How does a binder hold on to a helical surface where greasy and polar side chains lie side by side? Leucine, methionine and tryptophan offer something to pack against, while the glutamines and lysines among them need either hydrogen-bond partners or water. Our target, a bacterial DnaJ domain heat shock protein, poses this problem to a nanobody.

The target: MHSFEKIMKAKSLLGLREKASLKEIKNKYKNLMKKWHPDKHKDNYEQATQMSMQINEAYKIILDYCNSYEYPLDEESIKKSTYTPEEWWHNKFGHNQHNI

The starting nanobody: QVQLQESGGGLVQAGGSLRLSCAASGRRFNFILVGWYRQAPGKERELVATISWDGSTVYADSVRGRFTIARDNAKNTVYLQMNSLNPEDTAVYYCNALPEEAIGSPDGFYWGQGTQVTVSS

Backbone model:
Amino acid sequence: MHSFEKIMKAKSLLGLREKASLKEIKNKYKNLMKKWHPDKHKDNYEQATQMSMQINEAYKIILDYCNSYEYPLDEESIKKSTYTPEEWWHNKFGHNQHNI
Amino acid sequence: QVQLQESGGGLVQAGGSLRLSCAASGRRFNFILVGWYRQAPGKERELVATISWDGSTVYADSVRGRFTIARDNAKNTVYLQMNSLNPEDTAVYYCNALPEEAIGSPDGFYWGQGTQVTVSS
Repeated sequence: MHSFEKIMKAKSLLGLREKASLKEIKNKYKNLMKKWHPDKHKDNYEQATQMSMQINEAYKIILDYCNSYEYPLDEESIKKSTYTPEEWWHNKFGHNQHNI
Repeated sequence: QVQLQESGGGLVQAGGSLRLSCAASGRRFNFILVGWYRQAPGKERELVATISWDGSTVYADSVRGRFTIARDNAKNTVYLQMNSLNPEDTAVYYCNALPEEAIGSPDGFYWGQGTQVTVSS
């Protein structure tokens, strides 16, 4: 497991928000790699290469963090995560006794 | 804006040493990447050394073992220690730096104005 400092820096390097899906993390990584690809930076090839390596390492650190995360898989948590807006409303407020 | 200031250049005899400094003026920044480049008259600018925030370094083959790049994160200052200088090291030396907030913009490097290093035989 990587240190707190390494994970926080990896988050910063990838430009991640306080919450991000795995899809968002992958998209940020792909976009940064496209921008920093050394072939696009002939006048700054060595620094672009160094940056690409750092982006790759940051991505690996974040994926290791995500892979160690425990998702709640109890029935209540899964049920709440799958509510439609209508089901959420009914669960919170509803004893629907009316034709409206 | 950030402005980079090089210092420490000058005239030195072959075999001598110099230490260049690159410091940011203005507010503090976390620099992700800092590099030293040099340009001799009639030649293209070339990389000398670069250092990332994690301390990883890259050196040009022509300076490996003689030059050392190091950073002081607290001062946002990067140093280039140049030992065993020879006349082929004569050039204007430039630093550049990429701040953390510019990571999504690879053209966001700041460049210094340069400092002259002259090595006499």

Nothing here is measured in a lab: the structures are predicted, and each effect is judged by a computed score for the interface. Numbering is sequential along each chain, with no antibody scheme. Substituted residues are always the nanobody's, and the residues they touch are the target's. Each step is compared with the parent, the best design so far.

We begin with G35K+G104V. Gly35 grazes target Gln47, and Gly104, in CDR3, makes a backbone hydrogen bond to target Lys35. The variant is far inferior by the score. No reliable pose emerges, perhaps because one or both sites lack room for a side chain.

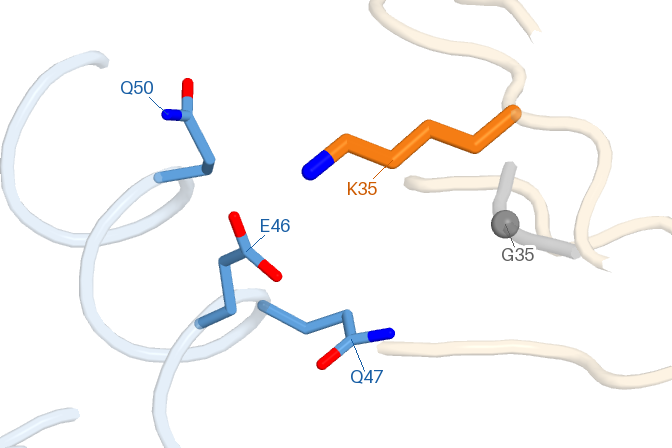
G35K near target Glu46, Gln47 and Gln50, with the old side chain gray, the new one orange and the target's residues blue. Here and below, any dashes link polar atoms that lie close in one sampled model; the text goes by what most predictions agree on, which may be fewer bonds.

Next comes V34N+V58Q+F109Y. The valines brush target Gln47 and Gln50 respectively, and Phe109 lies against Trp36 and Gln47. The modelled interaction gets much weaker. With no dependable pose, we can only suspect that added polarity disturbs the packing.

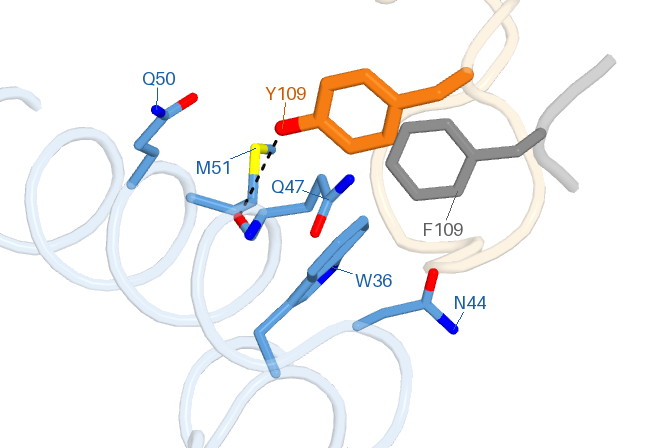
F109Y with target Trp36, Asn44, Gln47, Gln50 and Met51.

W53Q+G104Y+F109Q changes Gly104 and Phe109 again, along with Trp53, which rests on target Lys9 and Leu13. It is predicted to be very harmful. The placement is uncertain, and stripping two aromatic contacts while enlarging the glycine offers several possible causes.

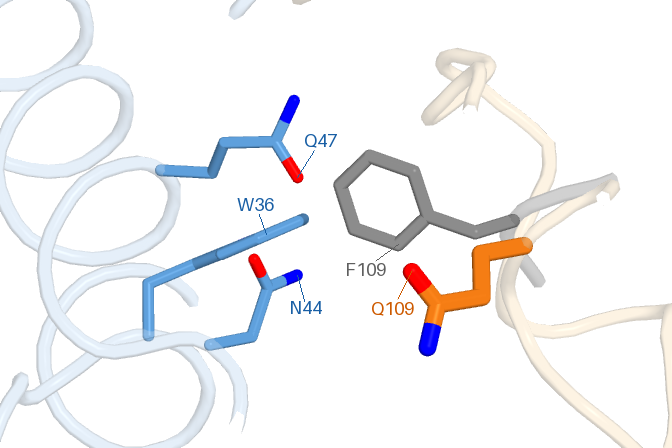
F109Q, laid onto the parent's pose, with target Trp36, Asn44 and Gln47.

In T57A+I103V, Thr57 skims target Gln50, while Ile103 packs against Leu13 and Met51 and hydrogen-bonds through its backbone to Trp36. This pair is superior by the score and becomes the parent. Both new residues keep those contacts, and nanobody Trp53 gains a hydrogen bond to target Gln54. Trimming may let the loops settle, though neither substitution can claim the credit alone.

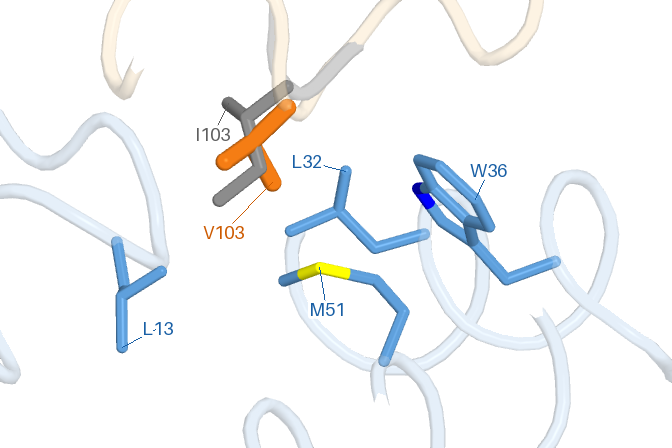
I103V among target Leu13, Leu32, Trp36 and Met51.

Now take N30F+I32P+E100V. Asn30 has no lasting contact, Ile32 sits on target Leu13 and Met51, and Glu100 forms a salt bridge with Lys9 and a hydrogen bond with Ser12. The modelled interaction gets stronger, and we carry all three forward. Pro32 keeps Met51 and adds a backbone hydrogen bond to Gln54, Val100 packs on Ser12, and Phe30 finds no steady partner. Proline may stiffen CDR1 usefully; in this combination the salt bridge is dispensable.

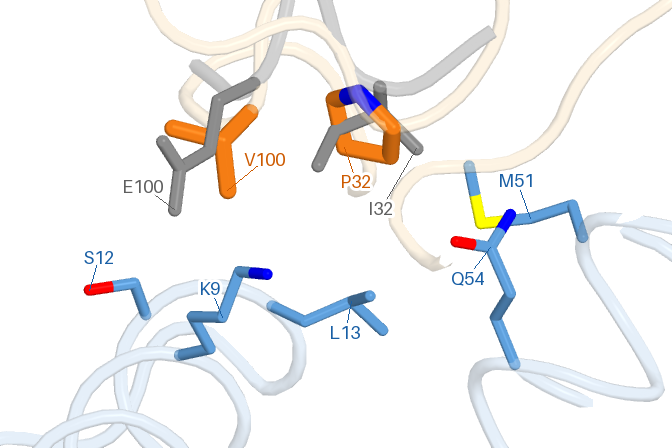
I32P and E100V with target Lys9, Ser12, Leu13, Met51 and Gln54.

Consider F29S+S52R+W53E+V103I. Phe29 has no steady partner, Ser52 lies against target Gln54, Trp53 touches Lys9, Leu13 and Gln54, and Val103 meets Leu32, Trp36 and Met51. By the score, the result is far inferior. Arg52 and Glu53 form salt bridges with Glu57 and Lys9 respectively, but nanobody Thr50 and Ser56 lose hydrogen bonds to target Gln50. The new ion pairs apparently cannot pay for a displaced CDR2.

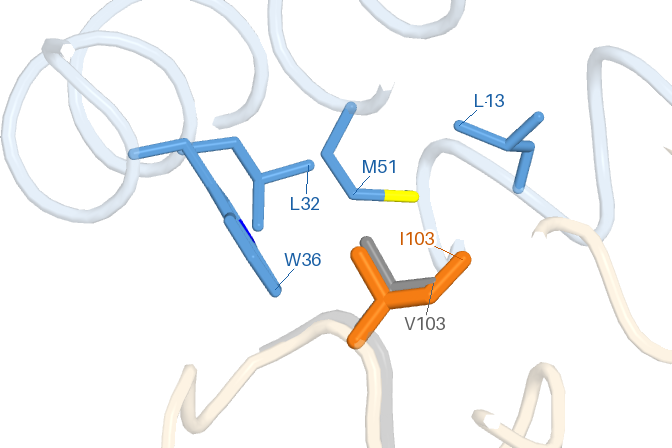
V103I with target Leu13, Leu32, Trp36 and Met51.

With V34M+V58K, we replace one valine that grazes target Gln47 and another that packs on Gln50. The pair is predicted to be harmless but no improvement, so the parent stays. Both contacts persist, perhaps because these flexible chains can stand in for valine.

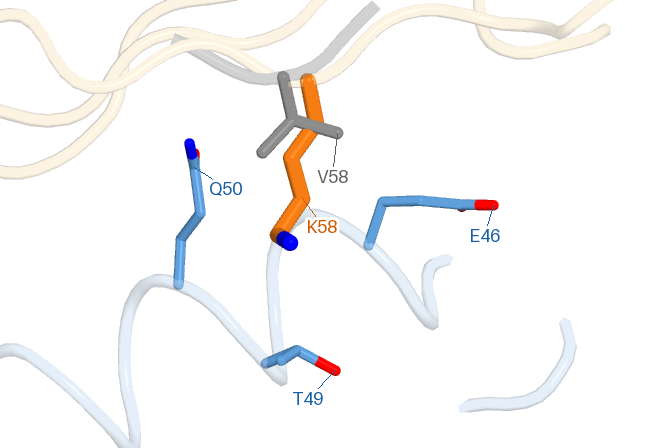
V58K beside target Glu46, Thr49 and Gln50.

L33W+G104I alters Leu33, nestled among target Trp36, Gln47, Gln50 and Met51, and the glycine bonded to Lys35. Here the modelled interaction weakens sharply. No trustworthy pose remains, and crowding at either site is plausible.

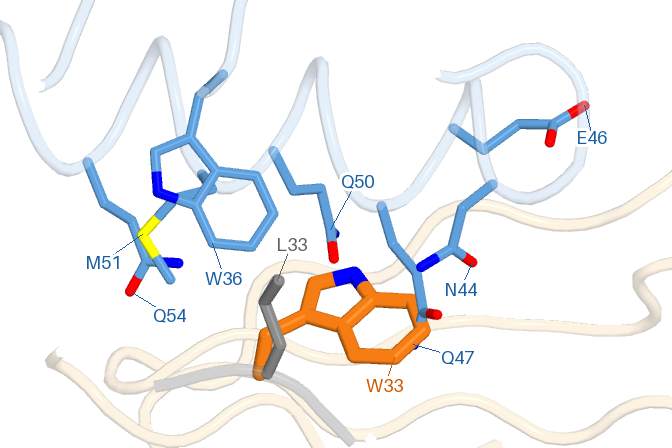
L33W, laid onto the parent's pose, with target Trp36, Gln47, Gln50 and Met51.

We turn to S52G+D54S+P106L. Ser52 packs on target Gln54, Asp54 just reaches it, and Pro106 rests on Lys35, Trp36 and His41. The prediction is of serious harm. Leu106 keeps those partners and Ser54 bonds to Glu57, but nanobody Tyr37 and Thr50 lose hydrogen bonds to target Asn44 and Gln47 respectively. The binder seems to shift off its polar anchors.

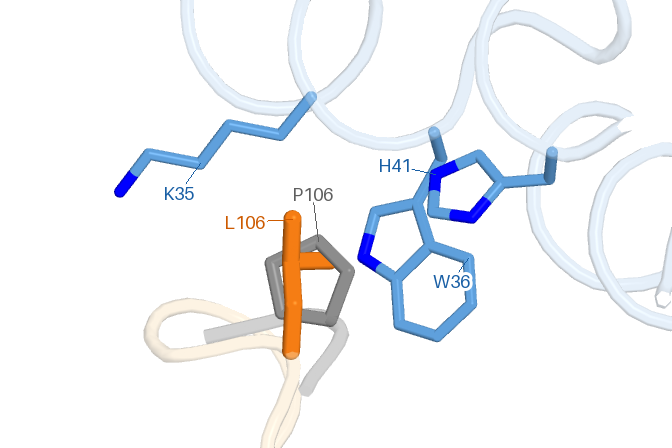
P106L against target Lys35, Trp36 and His41.

L33N+W53N+V100F changes the enclosed Leu33, the tryptophan on target Lys9 and Leu13, and the valine on Ser12. It proves far inferior by the score. There is no credible pose to inspect, though asparagine probably replaces leucine's nonpolar packing poorly.

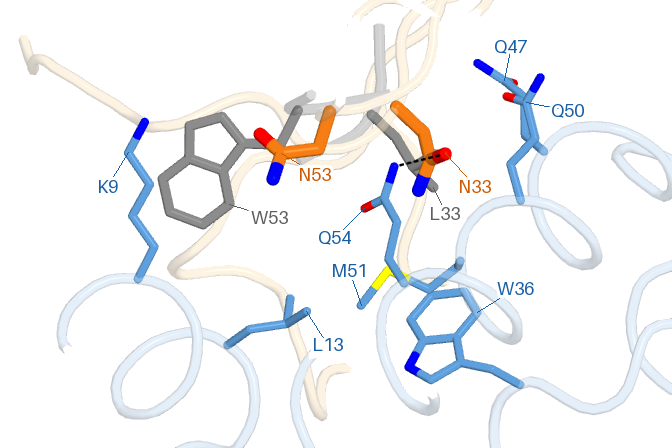
L33N and W53N with target Lys9, Leu13, Trp36, Gln47, Gln50 and Met51.

In G35Q+D54N+L98F+V103I, Gly35 and Asp54 lightly touch target Gln47 and Gln54 respectively, Leu98 packs on Trp36, and Val103 on Leu32 and Met51. A much weaker modelled interaction follows. Gln35 bonds to Gln47, Asn54 bonds to Glu57, Phe98 reaches Met51 and Ile103 packs on Trp36. Yet nanobody Tyr37 loses its contacts with target Asn44 and its packing on Gln47, suggesting that extra bulk pries the framework away.

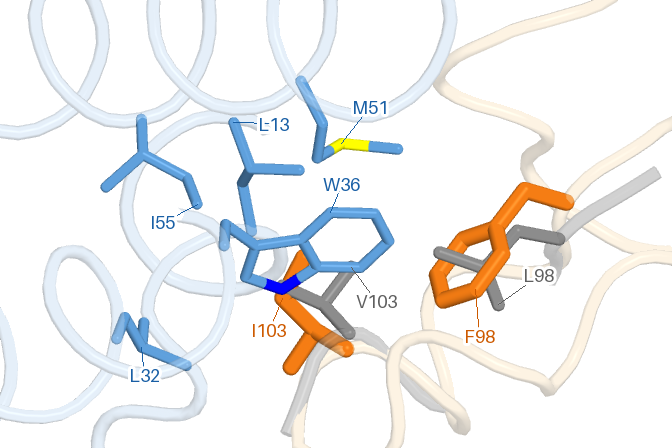
V103I and L98F with target Leu13, Leu32, Trp36, Met51 and Ile55.

The next step is S52T+W53E+A57P+V100G, whose old residues touch, in order, target Gln54, the Lys9 and Leu13 patch, Gln50 (faintly) and Ser12. This is predicted to be very harmful. Thr52 packs on Gln50 and Gln54 and Glu53 pairs with Lys9, but Gly100 scarcely touches anything, and nanobody Thr50 loses its bond to target Gln47. Lost packing and a strained CDR2 could both contribute.

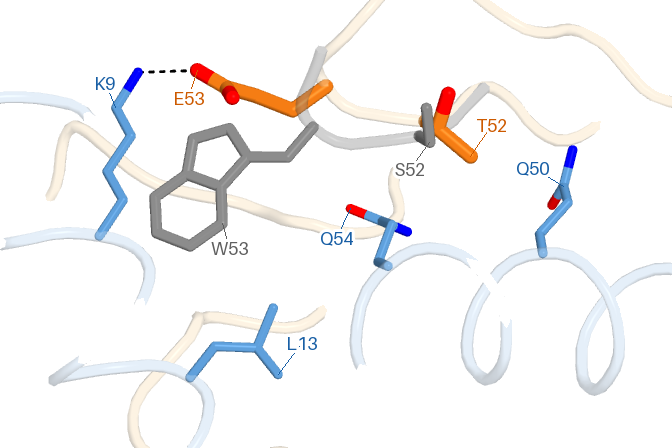
W53E and S52T with target Lys9, Leu13, Gln50 and Gln54.

Then comes V34T+I51N+V58Y+G104E. Val34 grazes target Gln47, Ile51 and Val58 meet Gln50, and Gly104 bonds to Lys35. The score rates it far inferior. Glu104 keeps that bond and adds salt bridges to Lys28 and Lys35, while Tyr58 moves to Glu46 and nanobody Ser56 loses its bond to target Gln50. Isoleucine at 51 usually supports a nanobody's core, so the cost may be partly internal.

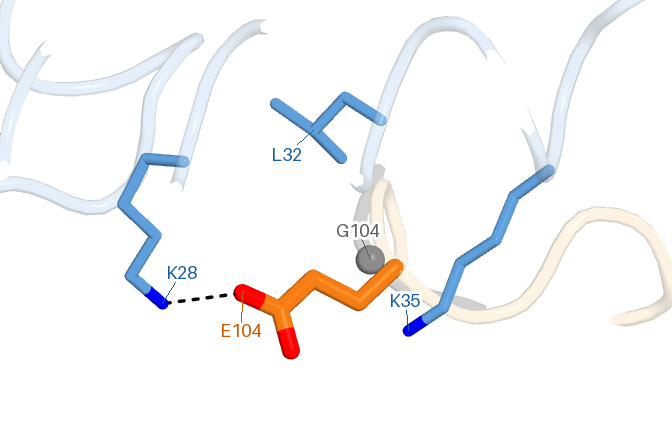
G104E with target Lys28, Leu32 and Lys35.

V34N+S52G+F109M replaces residues touching, in order, target Gln47, Gln54, and both Trp36 and Gln47. The modelled interaction becomes much weaker. Asn34 loses steady contact, Gly52 only brushes the target, and Met109 no longer packs on Trp36. A flexible chain seems a poor stand-in for the flat ring.

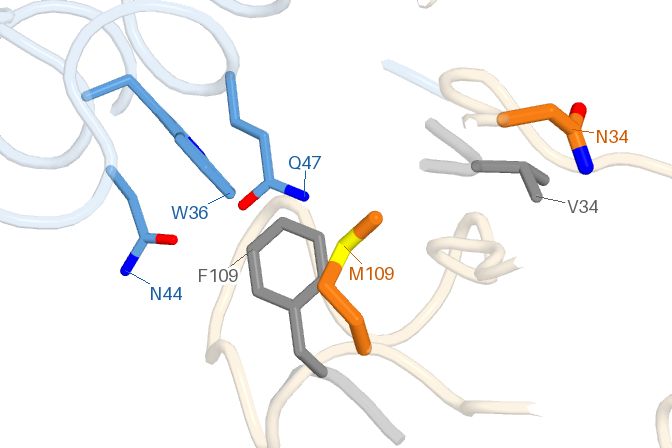
F109M and V34N with target Trp36, Asn44 and Gln47.

Now V34M+W53E+A102N+S105D. Val34 skims target Gln47, Trp53 touches Lys9, Leu13 and Gln54, and Ala102 and Ser105 have no steady partners. The set is predicted to be helpful and gives us a new parent. Glu53 forms its salt bridge with Lys9, Asp105 grazes Trp36, and nanobody Phe29 settles onto target Met8, Lys9 and Ser12. Charge pairing with neighboring aromatic packing may explain the gain. Since W53E also appears in two much poorer variants, its company evidently matters.

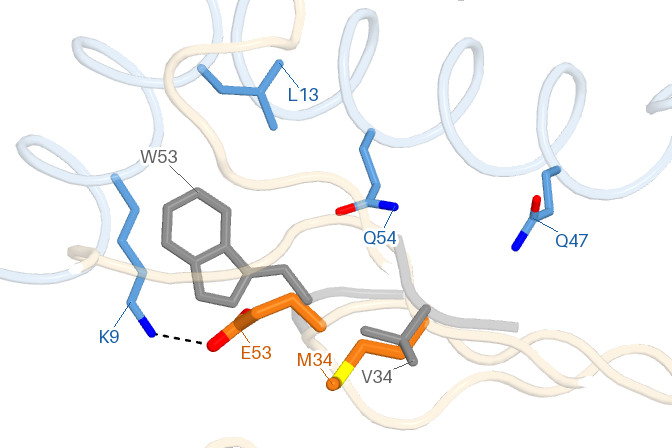
W53E and V34M with target Lys9, Leu13, Gln47 and Gln54.

In T50Q+D105W, Thr50 packs on target Glu46 and hydrogen-bonds to Gln47 and Gln50, while Asp105 hardly reaches Trp36. The variant is far inferior by the score. The new glutamine still bonds to target Gln47, and Trp105 finds no steady partner. Nanobody Tyr37 and Asn96 lose bonds to target Asn44 and Gln47 respectively, so the longer side chain at 50 probably upsets a closely fitted network.

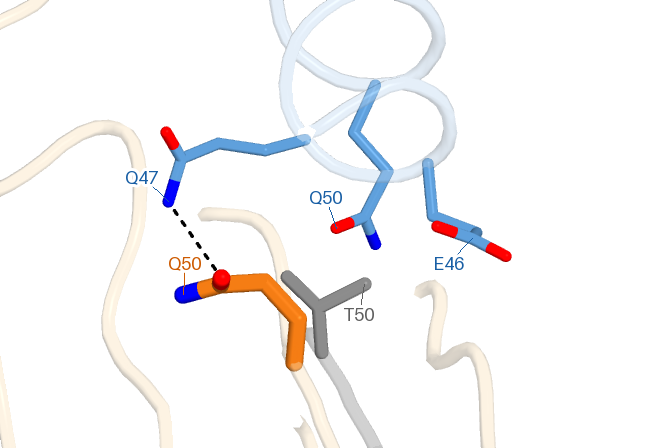
T50Q with target Glu46, Gln47 and Gln50.

G104R+F109L revisits the glycine bonded to target Lys35 and the ring on Trp36 and Gln47. The predicted harm is large. Leu109 has no steady contact, and Arg104 ends up at Gln54, forming a salt bridge with Glu57. That change of partners suggests CDR3 has left its seat.

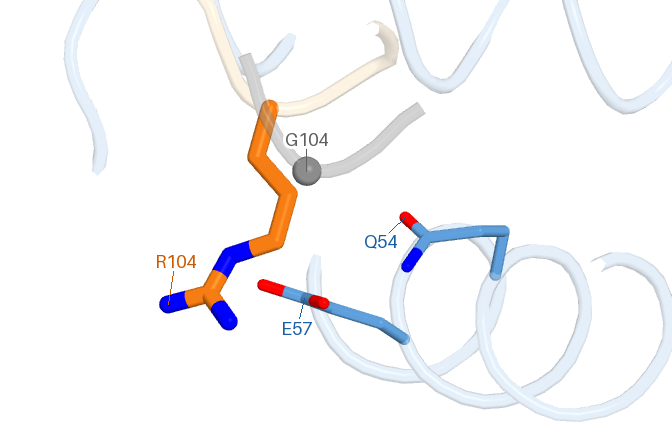
G104R with target Gln54 and Glu57, the parent laid onto the variant's pose.

The best design overall carries T57A+I103V, N30F+I32P+E100V and V34M+W53E+A102N+S105D. It is far superior to the start by the score, and its interface is predicted with confidence.

Its sequence: QVQLQESGGGLVQAGGSLRLSCAASGRRFFFPLMGWYRQAPGKERELVATISEDGSAVYADSVRGRFTIARDNAKNTVYLQMNSLNPEDTAVYYCNALPVENVGDPDGFYWGQGTQVTVSS

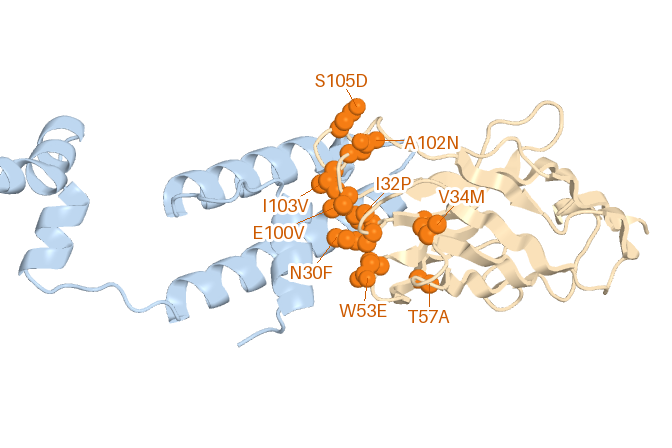
The final complex, with the target pale blue, the nanobody pale orange and the side chains that differ from the start as orange spheres.

So what does this target want? Around its Leu13, Leu32, Trp36 and Met51, the predictions favor compact nonpolar side chains: the nanobody's Pro32, Leu33, Leu98, Val100 and Val103. They favor Phe109 against target Trp36, and Gly104 and Pro106 beside target Lys35. On the polar side, they favor nanobody Tyr37, Thr50, Ser56 and Asn96 hydrogen-bonding to target Asn44, Gln47 and Gln50, with a small Ser52 against target Gln54. Around target Lys9, the preferred design places an acidic Glu53 and the rings of Phe29 and Phe30.

The predictions argue against enlarging nanobody Gly35, Thr50 or Gly104, against replacing Leu33, Ser52 or Phe109, and against buying salt bridges at the expense of the glutamine network. Because every step changes several residues together, these preferences remain inferences about individual positions.